# Substitutions in a minibinder against an Undibacterium DUF6916 protein

A phenylalanine on one strand of the target, a DUF6916 domain-containing protein from Undibacterium, provided a shared resting place for the first and sixth helices of a 92-residue minibinder.

Target sequence: MNLSAELFQDHLQTSFFIPVQPEEKLELTLNAIQIRPEDQSPYHQFSLFFLCSDELQLQQGSYLLQHSNLPDMQLFLVPVANSGQTYTYQASFTIEKSQLG

Starting binder: SKFYLELSLKDLQKMSPEELIILIREVIKEDPEFADIMGLTKEQKKMLREKGPKEAAKKLAQDFSLDSNEDLGKNAVVGKIYQSLQILKAKQ

Co-folded model of the target and the binder:
């Protein structure tokens, strides 16, 4: 799988799912993609921001995310905001530029 | 011999915000690439050089939180340190 921001751009505002129990899944919506400007860093870096309107708050950690049009992927999620009953989780990607050739 | 490469997520979660700043500074001193792996901006790098640990911790947590929520910001800083250390470790 080629991990780039482009992979996710066509999937903005779509649902990703995290299995949390047998037969239960937590639904997250891909709300935004933020690409770090690449001036002098040897790294391409971007972040995905997921919204979840569930009372269950995920602890920071690695989770299996499923999407109907993407392969399953393991992402490290960090809660970075909440507003009422909605949490925002960030998944950050750091890709060495020398490995993109 | 680089103790910070063996720190777990739980180890980092137990550290105070000030201890996390001191750790970041120590890692950057030994491995300068760490600042780039973390994705620190020029402004954040300058802040880390110029501010005391308490002030730096507050501003970094604010920068890493979307809502300026310091508790969520600390979690984000911890997570970023952890992921960045794994990347640094893999390069050793």
């Amino acid at each position: 799988m080629n991990l780039s921001a482009e992979l996710f751009q066509d999937h903005l505002q779509t649902s990703f799912f995290i299995p949390v129990q047998p037969e239960e899944k937590l639904e997250l919506t891909l709300n935004a993609i933020q690409i770090r400007p690449e001036d002098q860093s040897p790294y391409h870096q971007f972040s995905l921001f997921f919204l979840c309107s569930d009372e269950l708050q995920l602890q920071q950690g690695s989770y299996l995310l499923q999407h109907s049009n993407l392969p399953d992927m393991q992402l490290f999620l960090v809660p970075v905001a909440n507003s009422g009953q909605t949490y925002t989780y960030q998944a950050s990607f750091t890709i060495e530029k020398s490995q993109l050739g | 011999s680089k103790f910070y490469l063996e720190l777990s997520l739980k180890d980092l979660q137990k550290m105070s915000p000030e201890e996390l700043i001191i750790l970041i500074r120590e890692v950057i001193k030994e491995d300068p690439e760490f600042a780039d792996i973390m994705g620190l901006t020029k402004e954040q790098k300058k802040m880390l050089r110029e501010k005391g640990p308490k002030e730096a911790a507050k501003k970094l947590a604010q920068d890493f939180s979307l809502d300026s929520n310091e508790d969520l910001g600390k979690n984000a800083v911890v997570g970023k340190i952890y992921q960045s250390l794994q990347i640094l470790k893999a390069k050793q």

Beyond that residue, target F76, the binder's helix 3 lay against target Y43, and a binder loop ran alongside target V80. All structures and binding outcomes here were computed, not measured. Each candidate was built on the template, the best design up to that point. Residues belong to the binder unless assigned to the target.

## Q13->R + A76->T

The Q13->R + A76->T candidate was predicted to bind far less tightly than the template. Position 13 in helix 1 still only grazed target Q60. In helix 6, T76 kept alanine's marginal contact with target V78 and V80 and brushed target Q90, while L66 lost target T88. Crowding by the branched threonine was plausible, but neither substitution was isolated.

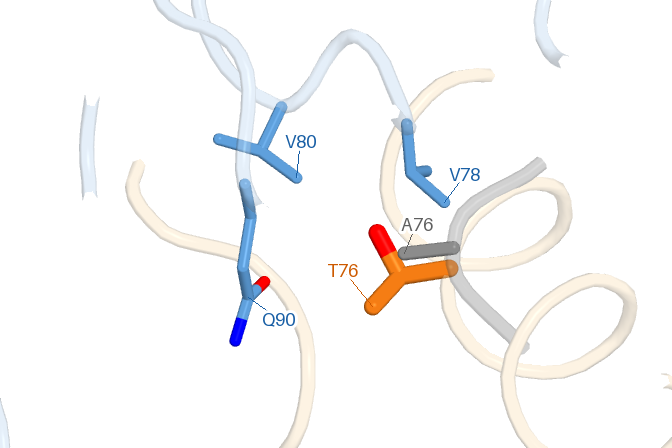
A76->T near target V78, V80 and Q90, with the old side chain gray, the new one orange and target residues blue. Only one of the repeated predictions is pictured each time, with dashes for its possible hydrogen bonds; a bond that most other predictions lack is treated as absent in the text.

## I87->V

Carrying I87->V, the binder roughly matched the template in predicted binding. The shorter helix 6 side chain no longer reached target T94, while L66 lost target T88 and L72 lost target V80. These contacts appeared dispensable, but the template was kept.

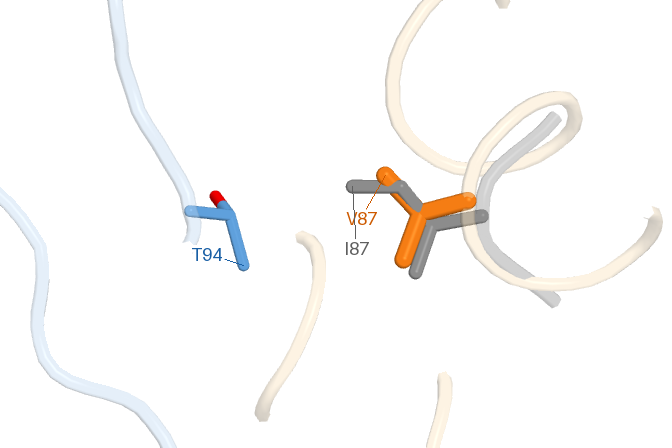
I87->V beside target T94.

## L9->M + L66->K

With L9->M + L66->K, the binder's modelled hold was weaker. M9 in helix 1 kept target F76 but lost target Q60. Loop residue L66 had nestled among target F49, V80, A81 and T88, hydrogen-bonding backbone to backbone with that valine. Lysine made no stable contact, probably because its charge suited this largely nonpolar patch poorly, although M9 may have shared the cost.

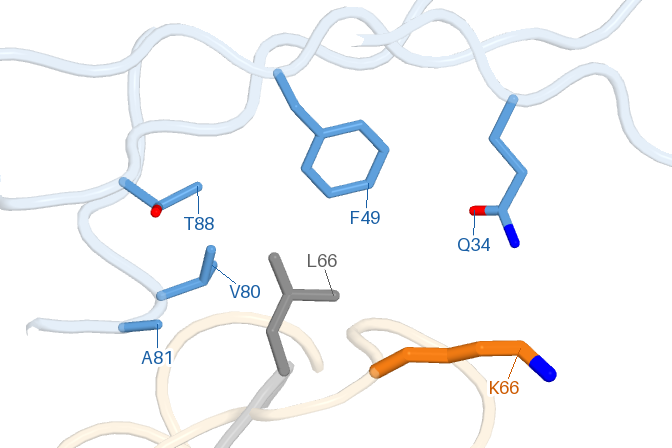
L66->K with target Q34, F49, V80, A81 and T88.

## L40->A

The L40->A candidate was computed to bind about as tightly as the template and was not adopted. This loop position lost its backbone hydrogen bond to target R36, while K80 gained a bond to target S92. Either the loss was minor or the gain offset it.

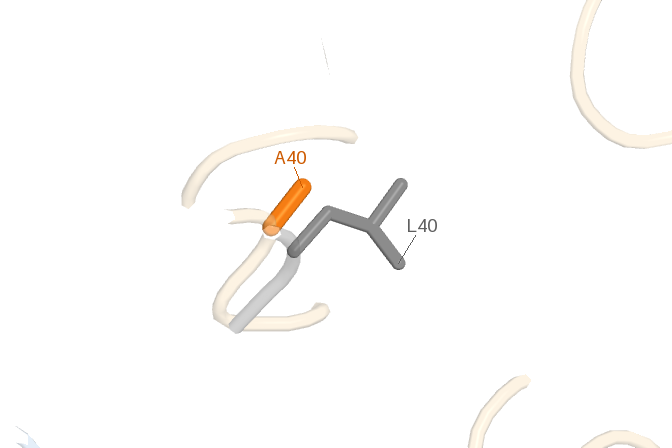
L40->A, with no target residue close enough to draw.

## L66->I + N69->D

The binder bearing L66->I + N69->D was about level with the template in predicted binding and did not replace it. I66 retained only target F49 and V80, and loop position 69 made no lasting contact before or after. An aliphatic side chain against that pair may have supplied most of what leucine offered.

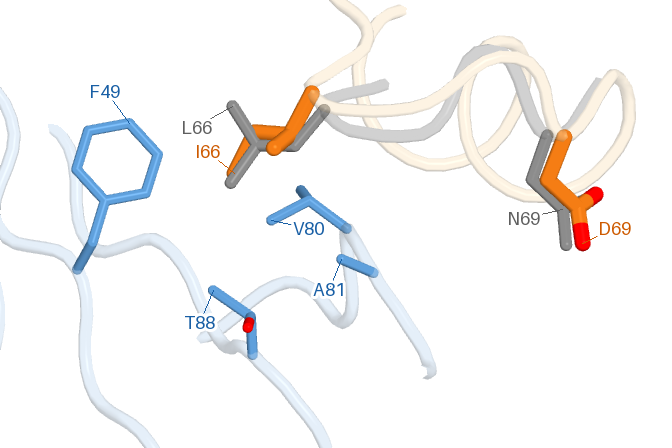
L66->I + N69->D with target F49, V80, A81 and T88.

## A76->M

With A76->M, the predicted hold on the target was much weaker. Methionine reached target F49 and V80, where alanine had only skimmed the surface, but L66 lost target V80 and T88. The longer side chain apparently competed for space that the loop already filled.

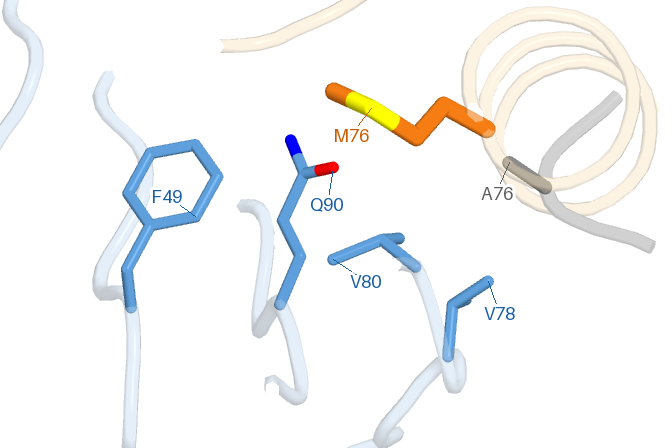
A76->M among target F49, V78, V80 and Q90.

## L40->Q

The L40->Q candidate was predicted to bind less tightly than the template. The bond to target R36 disappeared, but alanine had lost it without penalty. A likelier cause was wider loosening: E33 no longer rested against target Y43, D36 lost its backbone bond to target Q45, and L66 lost its packing with target V80.

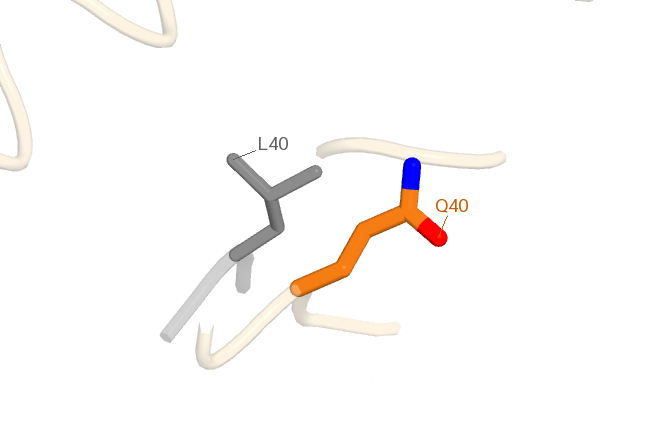
L40->Q, with no target residue within drawing range.

## G39->Y + G79->W

Carrying G39->Y + G79->W, the binder fell far below the template in computed binding. Loop residue G39 had lain lightly against target R36 and Q45, and G79 in helix 6 had made a backbone hydrogen bond to target Q60. The new complex could not be modelled reliably, so obstruction by either bulky ring remained conjecture.

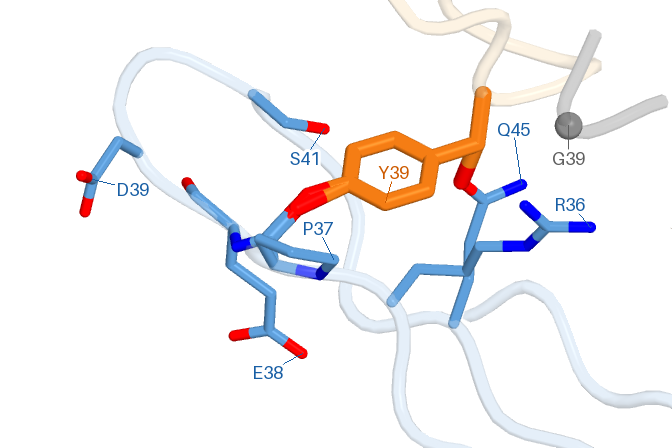
G39->Y with target R36, P37, E38, D39, S41 and Q45.

## G79->Q

With G79->Q alone, the modelled hold was much weaker. Glutamine pressed against target F76 and V78, but the backbone bond to target Q60 vanished, and both Y82 and Q83 lost target F76. Glycine's lack of a side chain probably allowed helix 6 to sit close to the target.

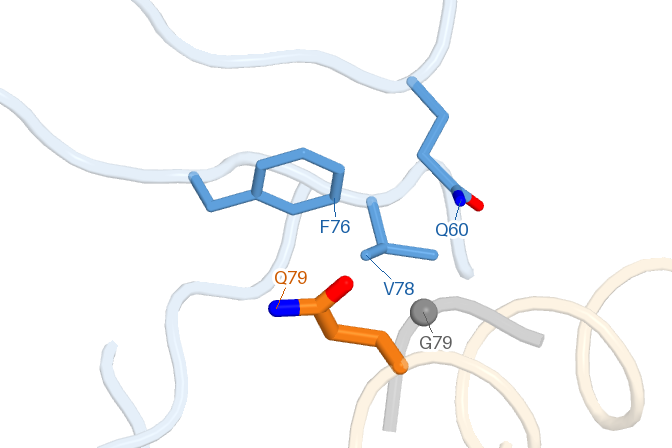
G79->Q beside target Q60, F76 and V78.

## L12->F

The L12->F candidate was predicted to bind more tightly and became the template. Neither residue at this helix 1 position made a stable target contact, and L72 lost target V80, so the contacts did not explain the gain. Better packing within the binder was one possibility.

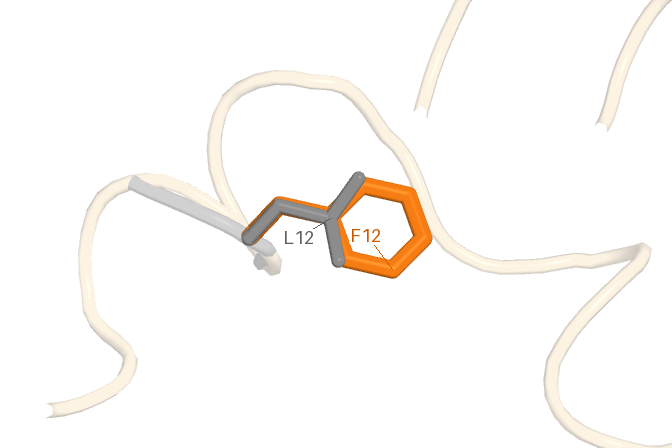
L12->F, with no target residue near enough to show.

## L9->I + L66->F

The binder carrying L9->I + L66->F underperformed the new template in predicted binding. I9 preserved contact with target Q60 and F76. F66 kept target F49 and T88 but lost target V80 and A81, including the backbone bond, and neighboring D67 lost its contacts too. The ring may have displaced the loop, though its effect was not isolated.

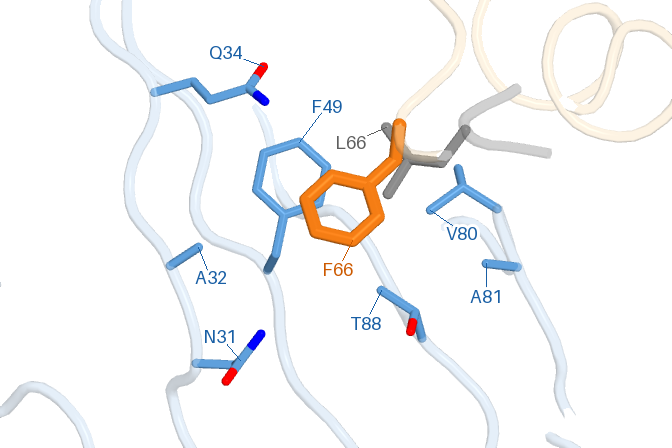
L66->F with nearby target residues including F49, V80, A81 and T88.

## K91->P

With K91->P, the computed hold was weaker. The lysine near the end of helix 6 had formed a salt bridge with target E96, whereas proline made no persistent contact. Both the lost charge pair and proline's tendency to disrupt helices could have contributed.

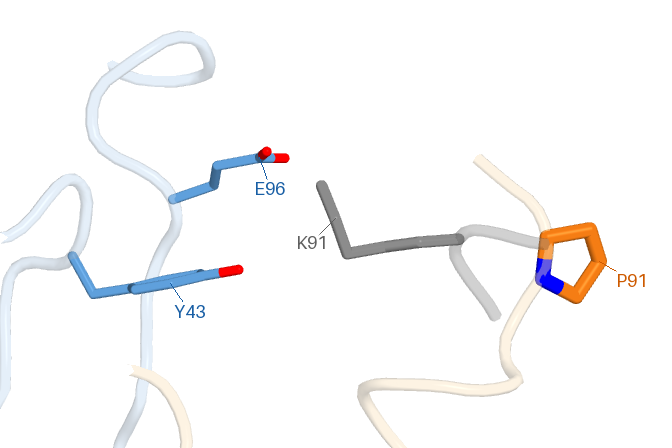
K91->P near target Y43 and E96.

## E33->M

The E33->M candidate was predicted to bind far less tightly than the template. Glutamate in helix 3 had both leaned on and hydrogen-bonded to target Y43, which methionine scarcely reached. That pairing apparently outweighed any repulsion from nearby target E96.

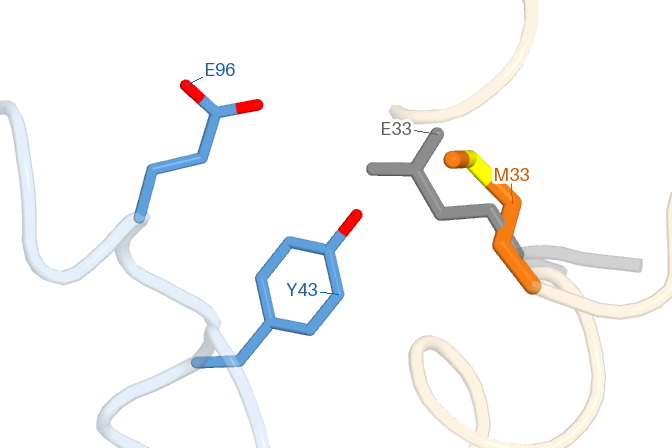
E33->M with target Y43 and E96.

## V78->S + Y82->W

Bearing V78->S + Y82->W in helix 6, the binder trailed the template by a wide margin in modelled binding. Position 78 still grazed target Q60, and W82 still met target F76. However, L9 lost that ring, L72 lost target P79, and L66 lost its backbone bond to target V80. Either substitution could have shifted the helix.

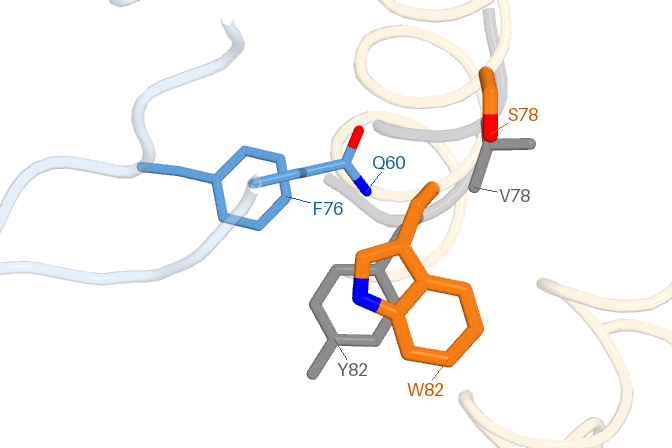
V78->S + Y82->W beside target Q60 and F76.

## L72->P + I87->L

With L72->P + I87->L, the predicted hold was much weaker. L87 kept target T94, but P72, early in helix 6, exchanged target P79 and A81 for target V80, and the backbone bonds from L40 and L66 to the target disappeared. Distortion by proline seemed the likelier cause, although it was not tested alone.

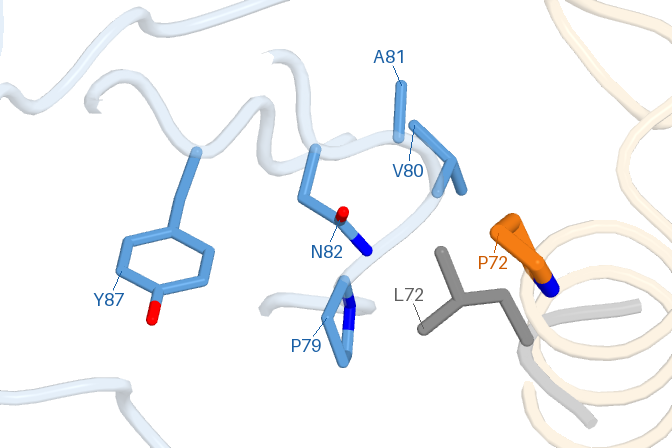
L72->P with target P79, V80, A81, N82 and Y87.

## D67->S + N75->Q

The D67->S + N75->Q candidate was computed to bind more tightly and became the template. In the loop, S67 gave up aspartate's hydrogen bond to the backbone of target N82 and only brushed target V80 and A81. In helix 6, Q75 kept the backbone bond to target Q60 and added contact with target P79. Glutamine's extra methylene may have helped, but the gain belonged to the pair.

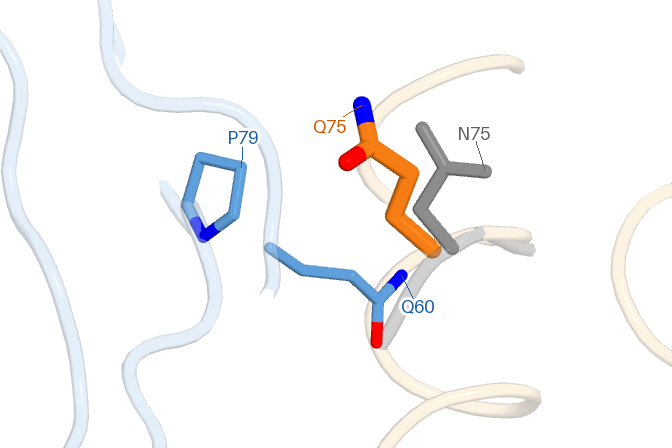
N75->Q beside target Q60 and P79.

## D36->H + Y82->F

The binder carrying D36->H + Y82->F roughly equalled the template in predicted binding and was not retained. H36 in helix 3 reproduced aspartate's contacts with target P42 and Y43 and its backbone bond to target Q45, while F82 stayed against target F76. Neither the negative charge nor the tyrosine hydroxyl seemed essential.

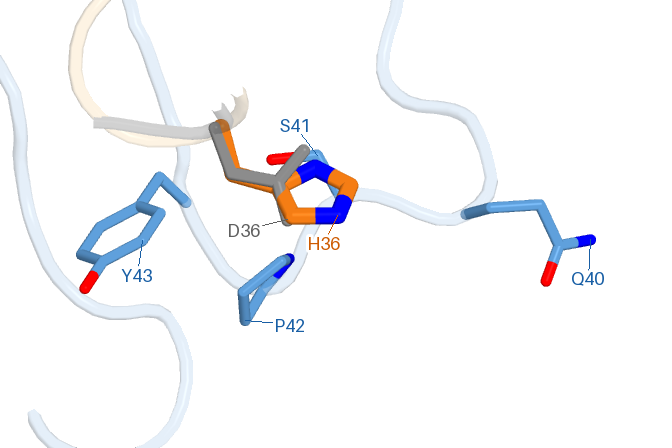
D36->H with target Q40, S41, P42 and Y43.

## Q75->N + A76->I

With Q75->N + A76->I, the modelled hold was much weaker. The return to asparagine removed its contact with target P79. I76 settled against target V80, but backbone bonds were lost between L66 and target V80 and between G79 and target Q60. This fitted the earlier signs of crowding at position 76, though the reversion may also have contributed.

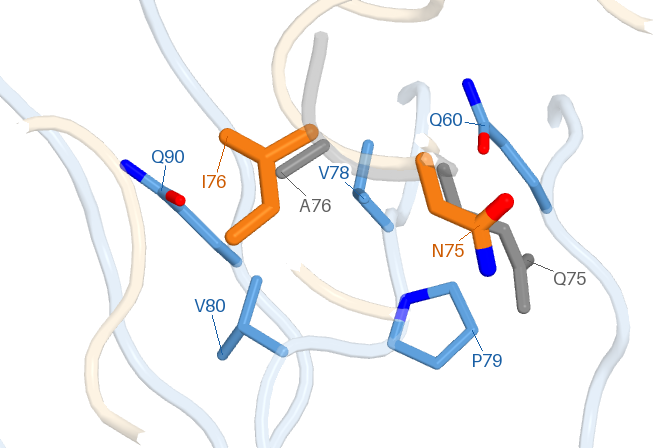
Q75->N + A76->I with target Q60, V78, P79, V80 and Q90.

## S65->L

The S65->L candidate was predicted to bind far less tightly than the template. Leucine sat against target V80, which the loop serine had only skimmed, and new hydrogen bonds formed elsewhere, while Q75 lost target P79. These changes did not readily explain so large a decline.

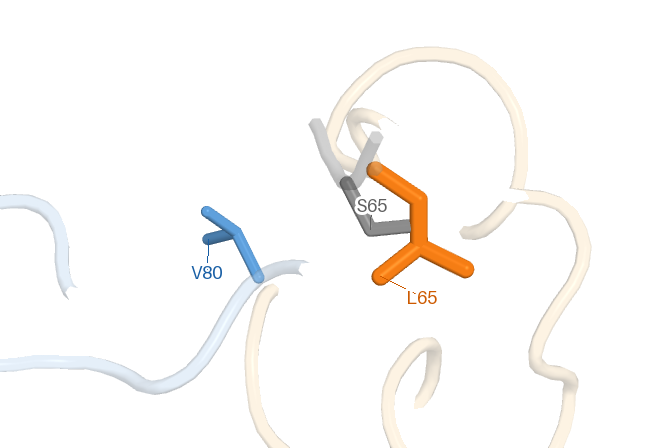
S65->L beside target V80.

## L12->F + D67->S + N75->Q

The best design overall carried L12->F + D67->S + N75->Q. It was predicted to bind far better than the starting binder, and its interface was modelled with confidence.

Final binder: SKFYLELSLKDFQKMSPEELIILIREVIKEDPEFADIMGLTKEQKKMLREKGPKEAAKKLAQDFSLSSNEDLGKQAVVGKIYQSLQILKAKQ

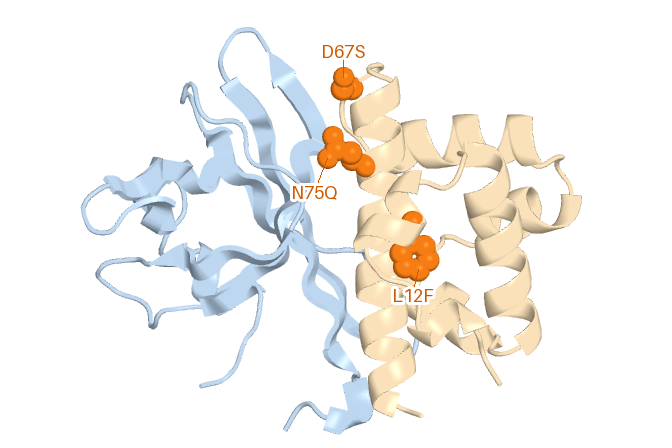
The final complex, with the target pale blue, the binder pale orange and side chains differing from the start as orange spheres.

## What the predictions favored

Around target Q60, F76 and P79, the predictions favored a closely seated helix 6, with small residues at G79 and A76, leucine at 72 and tyrosine or phenylalanine at 82, supported by L9 from helix 1. Glutamine at 75 was favored together with serine at 67, as was phenylalanine at 12, outside the direct contacts. Target F49 and V80 were best served by leucine or isoleucine at 66.

Among polar contacts, the predictions favored glutamate at 33 for target Y43 and lysine at 91 for target E96. Histidine at 36, alanine at 40 and valine at 87 were tolerated.

The predictions disfavored added bulk at 76 and 79, leucine at 65, glutamine at 40 and proline in helix 6. Candidates containing lysine or phenylalanine at 66, or tryptophan at 82, also fared worse, though each carried a second substitution. Larger side chains that gained a contact of their own often cost neighboring residues theirs, and predicted binding fell.